# Ranking nanobody variants against a YdhG-like domain-containing protein

Target, a YdhG-like domain-containing protein from Actinomycetes: MGTVDDYLQGLDAADRAAIARVYEIAREVVPEAEQGLGYGMPALVHRGKPLISVKRTQKHIGVYPFSPEAVSAVADAVGRVPATGLDKGTVRFQPEHPLPADVVRALVTARRSQIEG

Starting nanobody, numbered sequentially: QVQLVESGGGMVQPGGSLRLSCAASGFTFDSLFESWVRRAPGKGPEWVSYILVDGDDTDYADSVKGRFTISRDNAKNTLYLQMNSLKPEDTALYYCARMDFVSPLRFKEIWGQGTQVTVSS

Predicted structure:
């Protein structure tokens, strides 16, 4: 049982579906990613480095690509999604307004490139 | 460089309580995320709880919800884990971790050395 799988089991159905979707897209970009911890959080790990973590907070779902630069790169696209936001190192969204798949792919691709670099 | 030092572990009976502390010292950067992770004997790491540094959110693993409380004292730069209603399965080495900004473009993962919690009759 992996760290991400364990985390998902504790979520309500809407959050589980929304978060699992982001992880599924991330695995499409990096099929060899493994479940582990990033900075003490459940995360996908690539080549021993944290790739992405996605977690429910009190106010939103947070996407942590472990790369403030990757977050900056998708700022315009995120700005077009209702009820989303950015912070340094984080992309925030609501289950009712999921991130476009292309945005998730861009985040994961940018972080993969930093890891592989 | 930041050093994280956990304390407050020990041996307690089932049903007992402990309060763990994680004190940060040395040069620190802004932190986004602080967490507790534990390793039980013969098992891999298990996340326990996290807190966003601005106090916006906390979360807990299902196995500890309702029994453990994470908190932070910003003035003391210290993270806490209050553990109540302890069970033998909570026996583990407990670590704290931080996700600190080290530049506008990078985070650094910082871990403590751990403090042992043992719950047995």
């Amino acid at each position: 049982m992996g760290t991400v799988d364990d985390y998902l089991q504790g979520l309500d159905a809407a959050d589980r579906a929304a978060i699992a979707r982001v992880y599924e897209i991330a695995r499409e970009v990096v099929p060899e990613a493994e479940q582990g911890l990033g900075y003490g959080m459940p995360a996908l790990v690539h080549r021993g480095k944290p790739l992405i973590s996605v977690k429910r907070t009190q106010k939103h779902i947070g996407v942590y690509p472990f790369s403030p630069e990757a977050v900056s790169a998708v700022a315009d696209a995120v700005g077009r999604v209702p009820a989303t936001g950015l912070d340094k190192g984080t992309v925030r969204f609501q289950p009712e307004h999921p991130l476009p798949a292309d945005v998730v792919r861009a985040l994961v691709t940018a972080r993969r490139s930093q890891i592989e670099g | 460089q930041v050093q994280l030092v956990e304390s407050g572990g020990g041996m307690v009976q089932p049903g007992g309580s402990l309060r763990l502390s994680c004190a940060a010292s040395g040069f620190t950067f802004d932190s986004l995320f602080e967490s507790w992770v534990r390793r039980a004997p013969g098992k891999g790491p298990e996340w326990v709880s996290y807190i966003l540094v601005d106090g916006d959110d906390t979360d807990y693993a299902d196995s500890v919800k309702g029994r453990f409380t994470i908190s932070r004292d910003n003035a003391k730069n210290t993270l806490y884990l209050q553990m109540n209603s302890l069970k033998p399965e909570d026996t583990a080495l407990y670590y704290c971790a931080r996700m600190d900004f080290v530049s506008p473009l990078r985070f650094k993962e910082i871990w403590g050395q751990g403090t042992q919690v043992t719950v047995s009759s």

All structures and outcomes here come from computational prediction, not from measurement.

## Leu105Tyr

In the binder's CDR3, Leu105Tyr leaves predicted affinity about the same. Neither the starting nanobody nor this aromatic variant is placed reliably on the target, so their contacts cannot be compared. The starting sequence remains the working design.

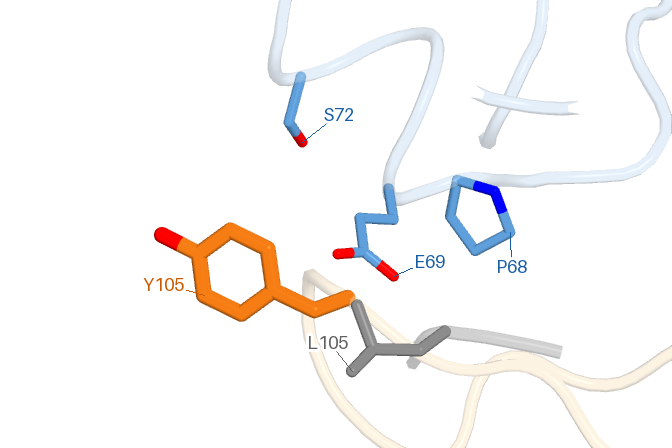
Leu105Tyr, with the old side chain in gray, the new one in orange and target Pro68, Glu69 and Ser72 in blue. Only one of the repeated predictions is pictured each time, with dashes for its possible hydrogen bonds; the description keeps to bonds found in a majority of the models.

## Phe33Pro + Tyr50Ala

Pairing Phe33Pro in CDR1 with Tyr50Ala in CDR2 makes no real difference to predicted binding. Two aromatic rings are removed, but with docking uncertain before and after, this says little about either position.

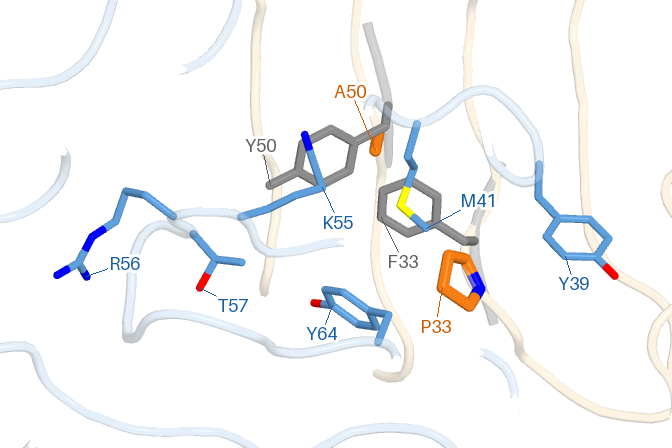
Phe33Pro + Tyr50Ala near target Tyr39, Met41, Lys55 and Tyr64.

## Leu32His + Glu109Gln

Leu32His + Glu109Gln gives a poorer predicted binder. CDR1 becomes more polar and CDR3 loses a negative charge. No dependable contacts explain the result, and either substitution could be responsible.

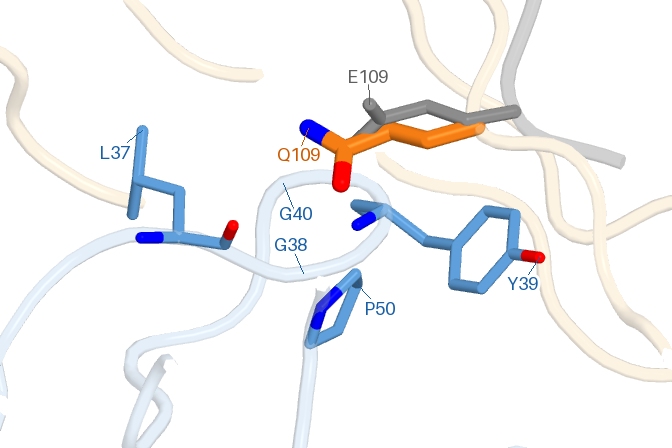
Glu109Gln near target Leu37, Gly38, Tyr39 and Gly40.

## Leu32Val + Phe33Ser

Predicted affinity decreases with Leu32Val + Phe33Ser. Shrinking these CDR1 neighbours removes hydrophobic surface, a possible cause, although the binding mode remains unresolved.

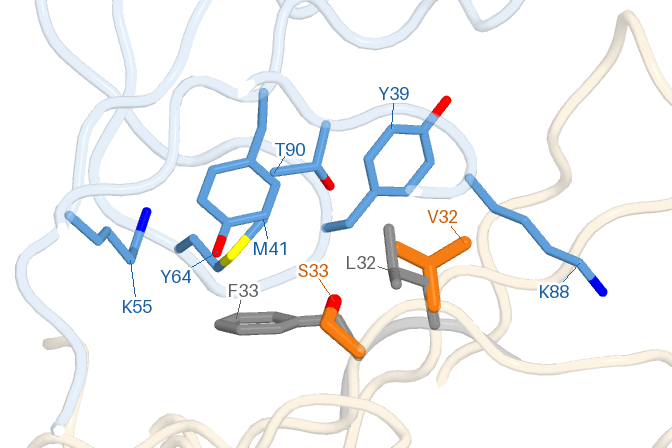
Leu32Val + Phe33Ser near target Tyr39, Met41, Tyr64 and Lys88.

## Asp57Gly + Asp59Thr

In CDR2, Asp57Gly + Asp59Thr is a predicted loss. Two carboxylates go and glycine adds backbone freedom, but the modelled complex is too uncertain to show which matters.

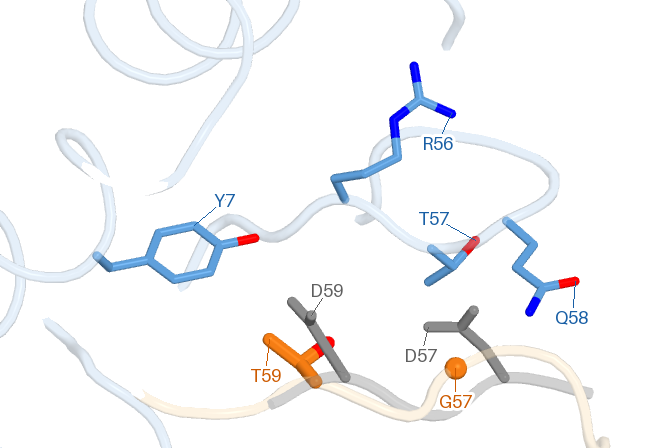
Asp57Gly + Asp59Thr near target Arg56, Thr57 and Gln58.

## Asp57Asn

Asp57Asn ranks about level with the working design. The amide keeps aspartate's approximate shape without its charge, and the nanobody still has no well-defined position on the target.

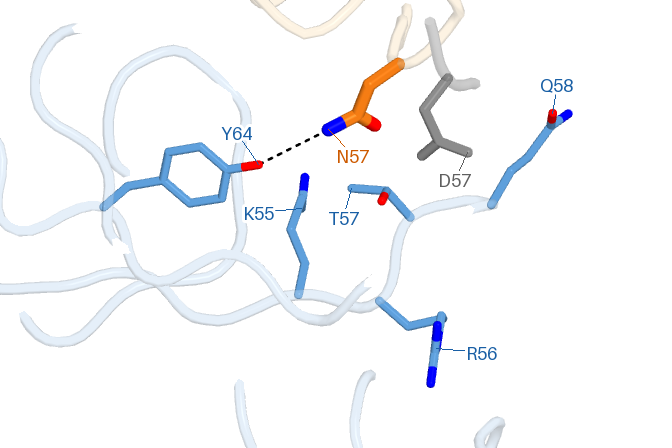
Asp57Asn near target Lys55, Arg56, Thr57 and Gln58.

## Met99Gly

Predicted binding holds steady with Met99Gly. CDR3 gives up a flexible hydrophobic side chain, though neither model is trustworthy enough to say what this position touches.

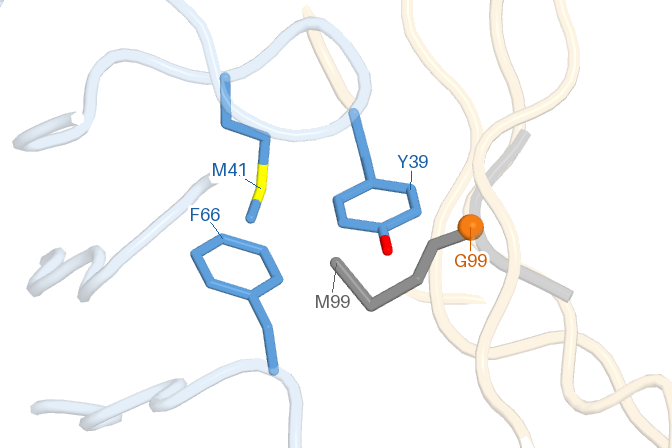
Met99Gly near target Tyr39, Met41 and Phe66.

## Asp57Ser

Asp57Ser brings neither a predicted gain nor a loss. This variant does settle into a defined position, with serine resting against target Thr57 and hydrogen bonding to the backbone of target Gln58. That does not lift its rank, so the starting sequence stays.

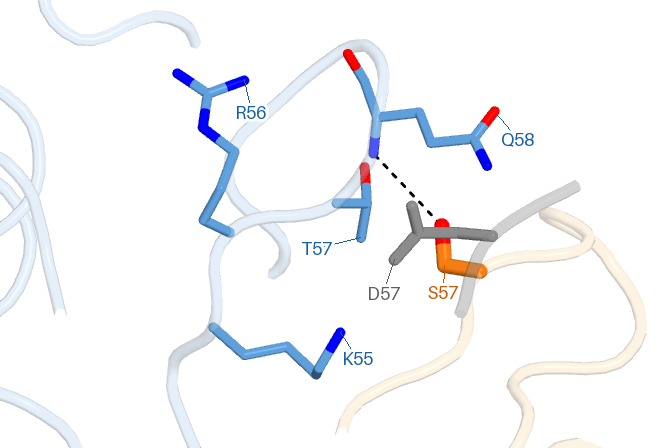
Asp57Ser beside target Lys55, Arg56, Thr57 and Gln58.

## Asp54Glu + Gly55Glu

Asp54Glu + Gly55Glu in CDR2 makes a better predicted binder and becomes the working design. Where the starting complex is uncertain, binder Glu55 now hydrogen bonds to target Thr57, His60 and Tyr64. Binder Glu54 sits near target Asp87, a potentially repulsive pairing.

A long carboxylate side chain can reach hydrogen bond donors that glycine cannot, which plausibly helps. Because the substitutions come together, however, neither can take the credit alone.

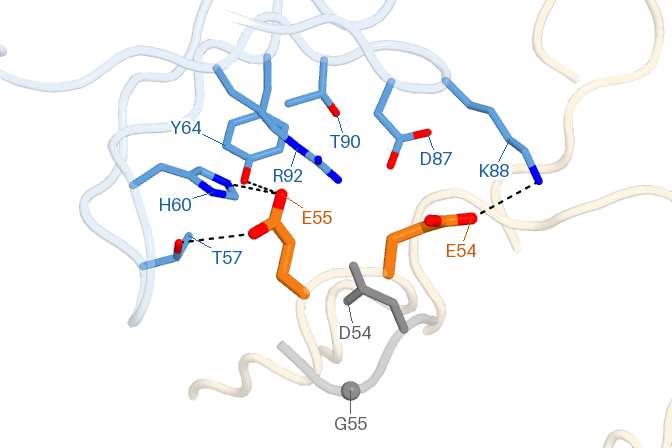
Asp54Glu + Gly55Glu, with the old binder overlaid on the new pose, near target Thr57, His60, Tyr64, Asp87 and Arg92.

## Pro104Thr

With Pro104Thr in CDR3, predicted affinity is essentially unchanged. Proline only grazes target Pro68 and Glu69, and threonine adds just a light touch on Ser72.

Elsewhere, binder Met99 gains packing against target Phe66, while binder Trp47 leaves target Tyr39 and binder Leu105 loses its backbone hydrogen bond to target Glu69. These shifts may cancel, and proline stays.

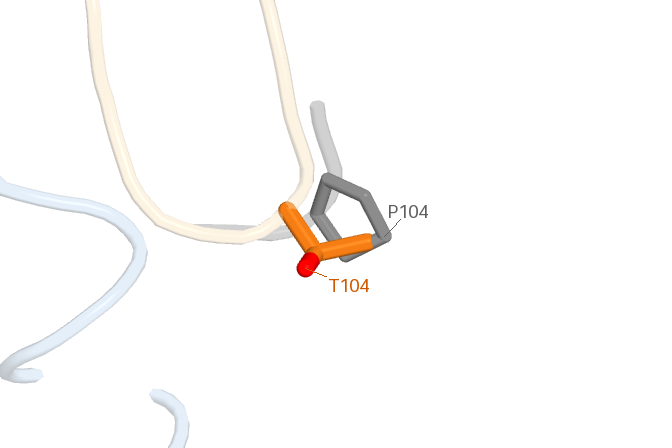
Pro104Thr, with no target residue close enough to draw.

## Leu52Tyr + Glu54Tyr

A predicted loss follows Leu52Tyr + Glu54Tyr in CDR2. In the working design, Leu52 nestles among target Met41, Lys55 and Tyr64, whereas the variant no longer docks convincingly. Two bulky rings may crowd this surface, outweighing any relief from removing the charge near target Asp87.

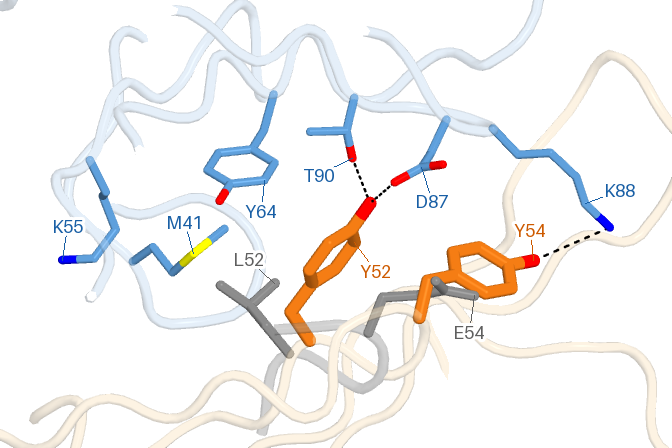
Leu52Tyr + Glu54Tyr near target Met41, Lys55, Tyr64 and Asp87.

## Tyr50Trp

Tyr50Trp yields a comparable predicted binder and is not carried forward. Tyrosine lies against target Gly40 and Met41, while tryptophan lies against Met41 and Lys55.

Binder Met99 and Phe107 pick up contacts with target Phe66 and Gly89, respectively. In exchange, binder Trp47 and Leu52 lose target Tyr39 and Met41, and the backbone bond from binder Leu105 to target Glu69 disappears. The larger ring seems to redistribute contacts without net benefit.

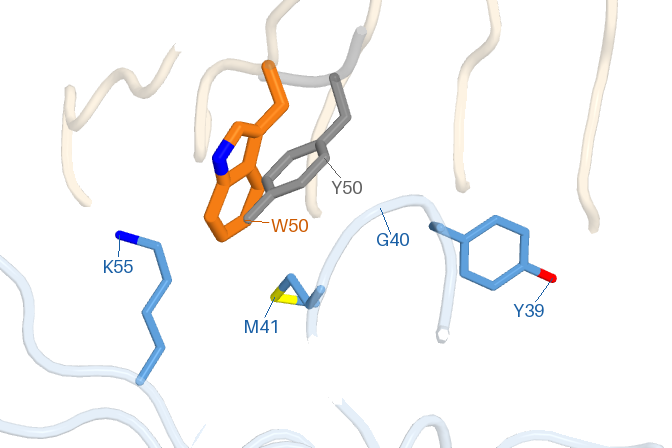
Tyr50Trp beside target Tyr39, Gly40, Met41 and Lys55.

## Glu54His

Glu54His has no appreciable effect on predicted affinity. Histidine removes the like-charge pairing with target Asp87 and only brushes that residue, suggesting that the repulsion costs little. The working design keeps Glu54.

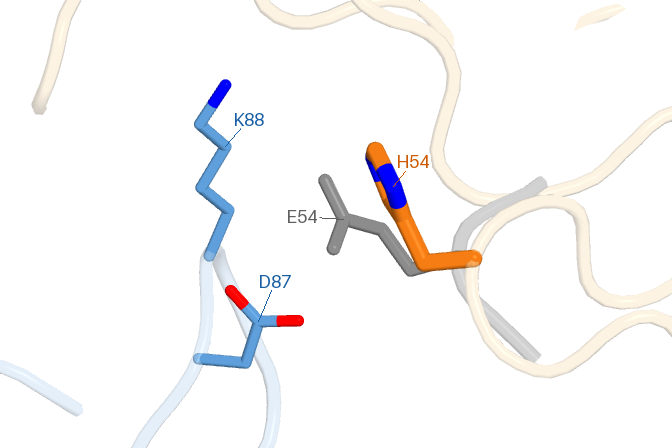
Glu54His near target Asp87 and Lys88.

## Phe33Ile

Predicted affinity increases sharply with Phe33Ile, which joins the working design. Phenylalanine at this CDR1 position contacts target Tyr39 and Phe66, whereas isoleucine fits against Tyr39 and Met41.

Around it, binder Leu32 meets target Tyr64, binder Ser35 hydrogen bonds to the backbone of target Tyr39, and framework Trp47 reaches target Leu37. Binder Glu55 does lose its hydrogen bond to target His60. The likely reading is that a compact, branched hydrophobe preserves nonpolar contact while letting its neighbours sit closer.

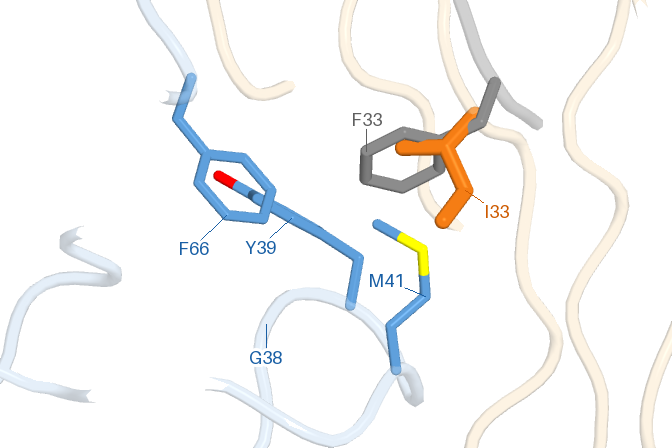
Phe33Ile beside target Gly38, Tyr39, Met41 and Phe66.

## Ile33Tyr

Ile33Tyr is a far poorer predicted binder. Isoleucine's fit against target Tyr39 and Met41 gives way to a complex with no reliable arrangement. Together with the phenylalanine comparison, this suggests that an aromatic ring is too bulky here, so Ile33 stays.

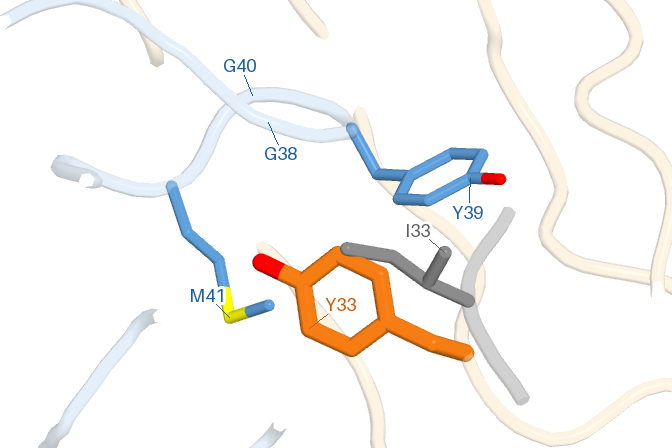
Ile33Tyr near target Gly38, Tyr39, Gly40 and Met41.

## Asp57Lys

Asp57Lys causes a large predicted loss. Aspartate forms a salt bridge with target Lys55 and rests against Thr57, while lysine only skims target Lys55 and Arg56. Binder Leu52 also loses contact with target Lys55, and binder Glu55 trades its hydrogen bond to target Tyr64 for one to His60.

Binder Asp59 takes over the salt bridge, but apparently cannot offset a positive charge placed beside two basic residues. Asparagine and serine are tolerated at position 57 in the starting design, perhaps because they add no repulsion and that design has no established salt bridge to lose.

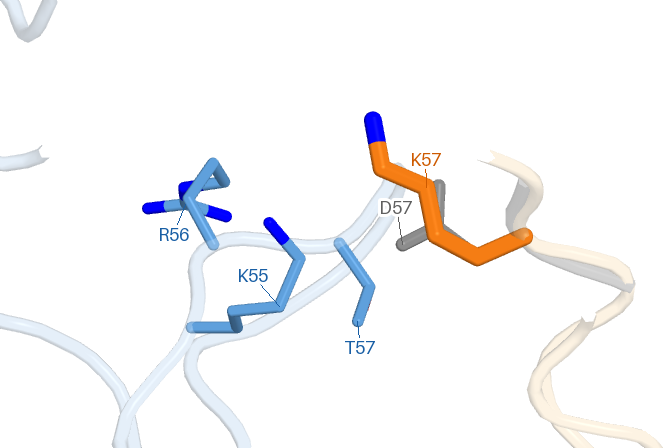
Asp57Lys beside target Lys55, Arg56 and Thr57.

## Phe107Ser

Phe107Ser in CDR3 is a predicted gain and is carried forward. Phenylalanine spreads over target Phe66, Ser67 and Pro68, while serine touches only Pro68. Meanwhile, binder Glu55 recovers its hydrogen bond to target His60. The smaller residue may allow a better overall fit despite making less local contact.

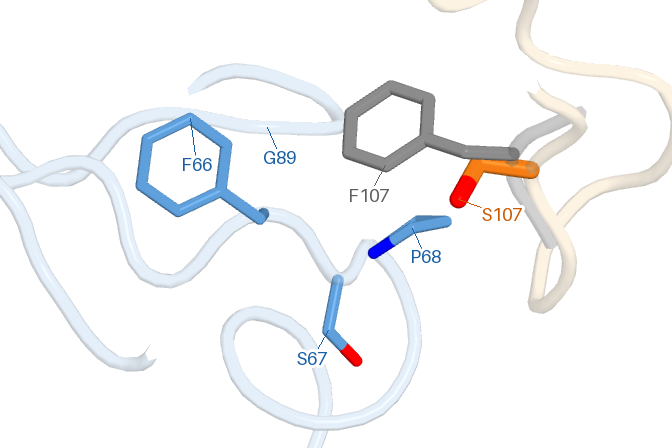
Phe107Ser beside target Phe66, Ser67, Pro68 and Gly89.

## Ser107Tyr

Predicted affinity decreases with Ser107Tyr. Tyrosine keeps serine's contact with target Pro68, adds packing against target Phe66 and hydrogen bonds to target Arg111, so the contacts alone do not explain the loss. Both aromatics rank below serine, which points to a cost of bulk, and Ser107 stays.

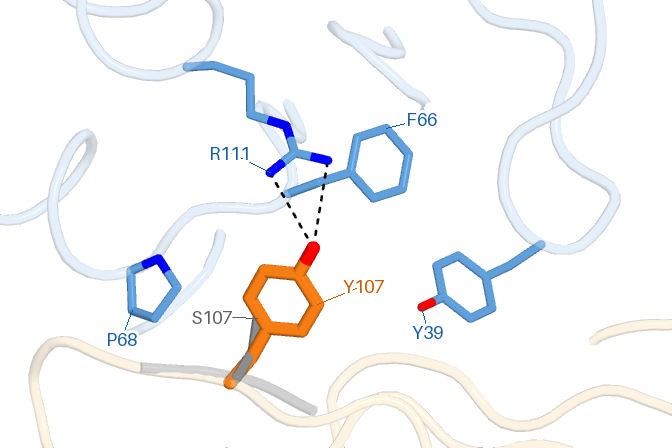
Ser107Tyr near target Tyr39, Phe66, Pro68 and Arg111.

## Tyr50Phe

Tyr50Phe produces a much poorer predicted binder. The ring still lies against target Gly40, Met41 and Lys55, but the hydrogen bond that tyrosine makes to Lys55 in the working design is gone. A new contact between binder Glu54 and target Asp87 does not compensate.

Since only the hydroxyl is removed, it appears important in this arrangement. The neutral results for tryptophan, and for alanine alongside Phe33Pro, come from earlier backgrounds where that hydrogen bond is not established.

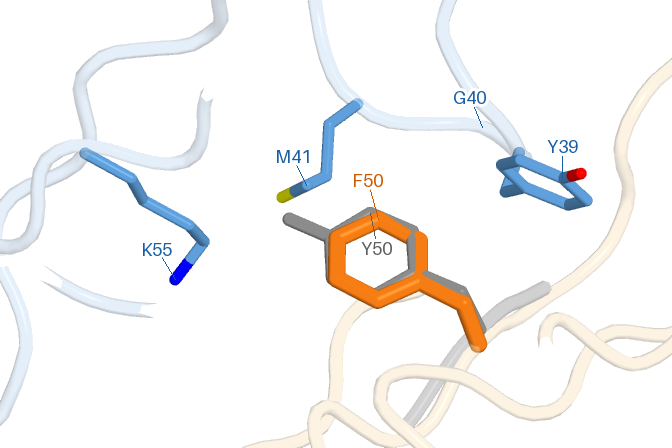
Tyr50Phe beside target Tyr39, Gly40, Met41 and Lys55.

## Phe33Ile + Asp54Glu + Gly55Glu + Phe107Ser

The top-ranked design carries these four substitutions and is a far better predicted binder than the start, with a confidently modelled interface.

Its sequence: QVQLVESGGGMVQPGGSLRLSCAASGFTFDSLIESWVRRAPGKGPEWVSYILVEEDDTDYADSVKGRFTISRDNAKNTLYLQMNSLKPEDTALYYCARMDFVSPLRSKEIWGQGTQVTVSS

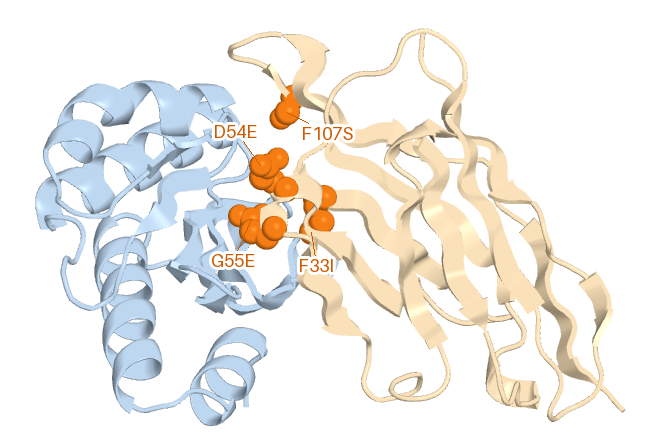
The whole final complex, with the target in pale blue, the binder in pale orange and the side chains that differ from the start as orange spheres.

## What this target wants from a binder

The predictions favor closely fitted hydrophobic packing around target Tyr39 and Met41, with compact isoleucine at binder position 33. Binder Trp47 and Met99 also pack against Tyr39, while binder Ser35 and Glu109 hydrogen bond to it. Binder Leu32 and Leu52 cover target Tyr64. These supporting roles rest mainly on the modelled contacts.

In CDR2, the favored chemistry is more polar. Target Lys55 is met by the hydroxyl of binder Tyr50 and the carboxylate of binder Asp57. Binder Glu55 hydrogen bonds to target His60 and Tyr64 and forms a salt bridge with Arg92. From CDR1, Asp30 adds a salt bridge to target Lys88.

In CDR3, the predictions prefer a small serine at 107 beside target Pro68. Binder Phe101 covers target Pro68, Lys88 and Gly89, and binder Leu105 pairs backbone to backbone with target Glu69. Binder positions 54 and 104 each tolerate the single substitution tried.

The changes to avoid, by these predictions, are aromatic rings at binder positions 33 and 107, tyrosines at 52 and 54 together, a positive charge at 57, and phenylalanine in place of Tyr50.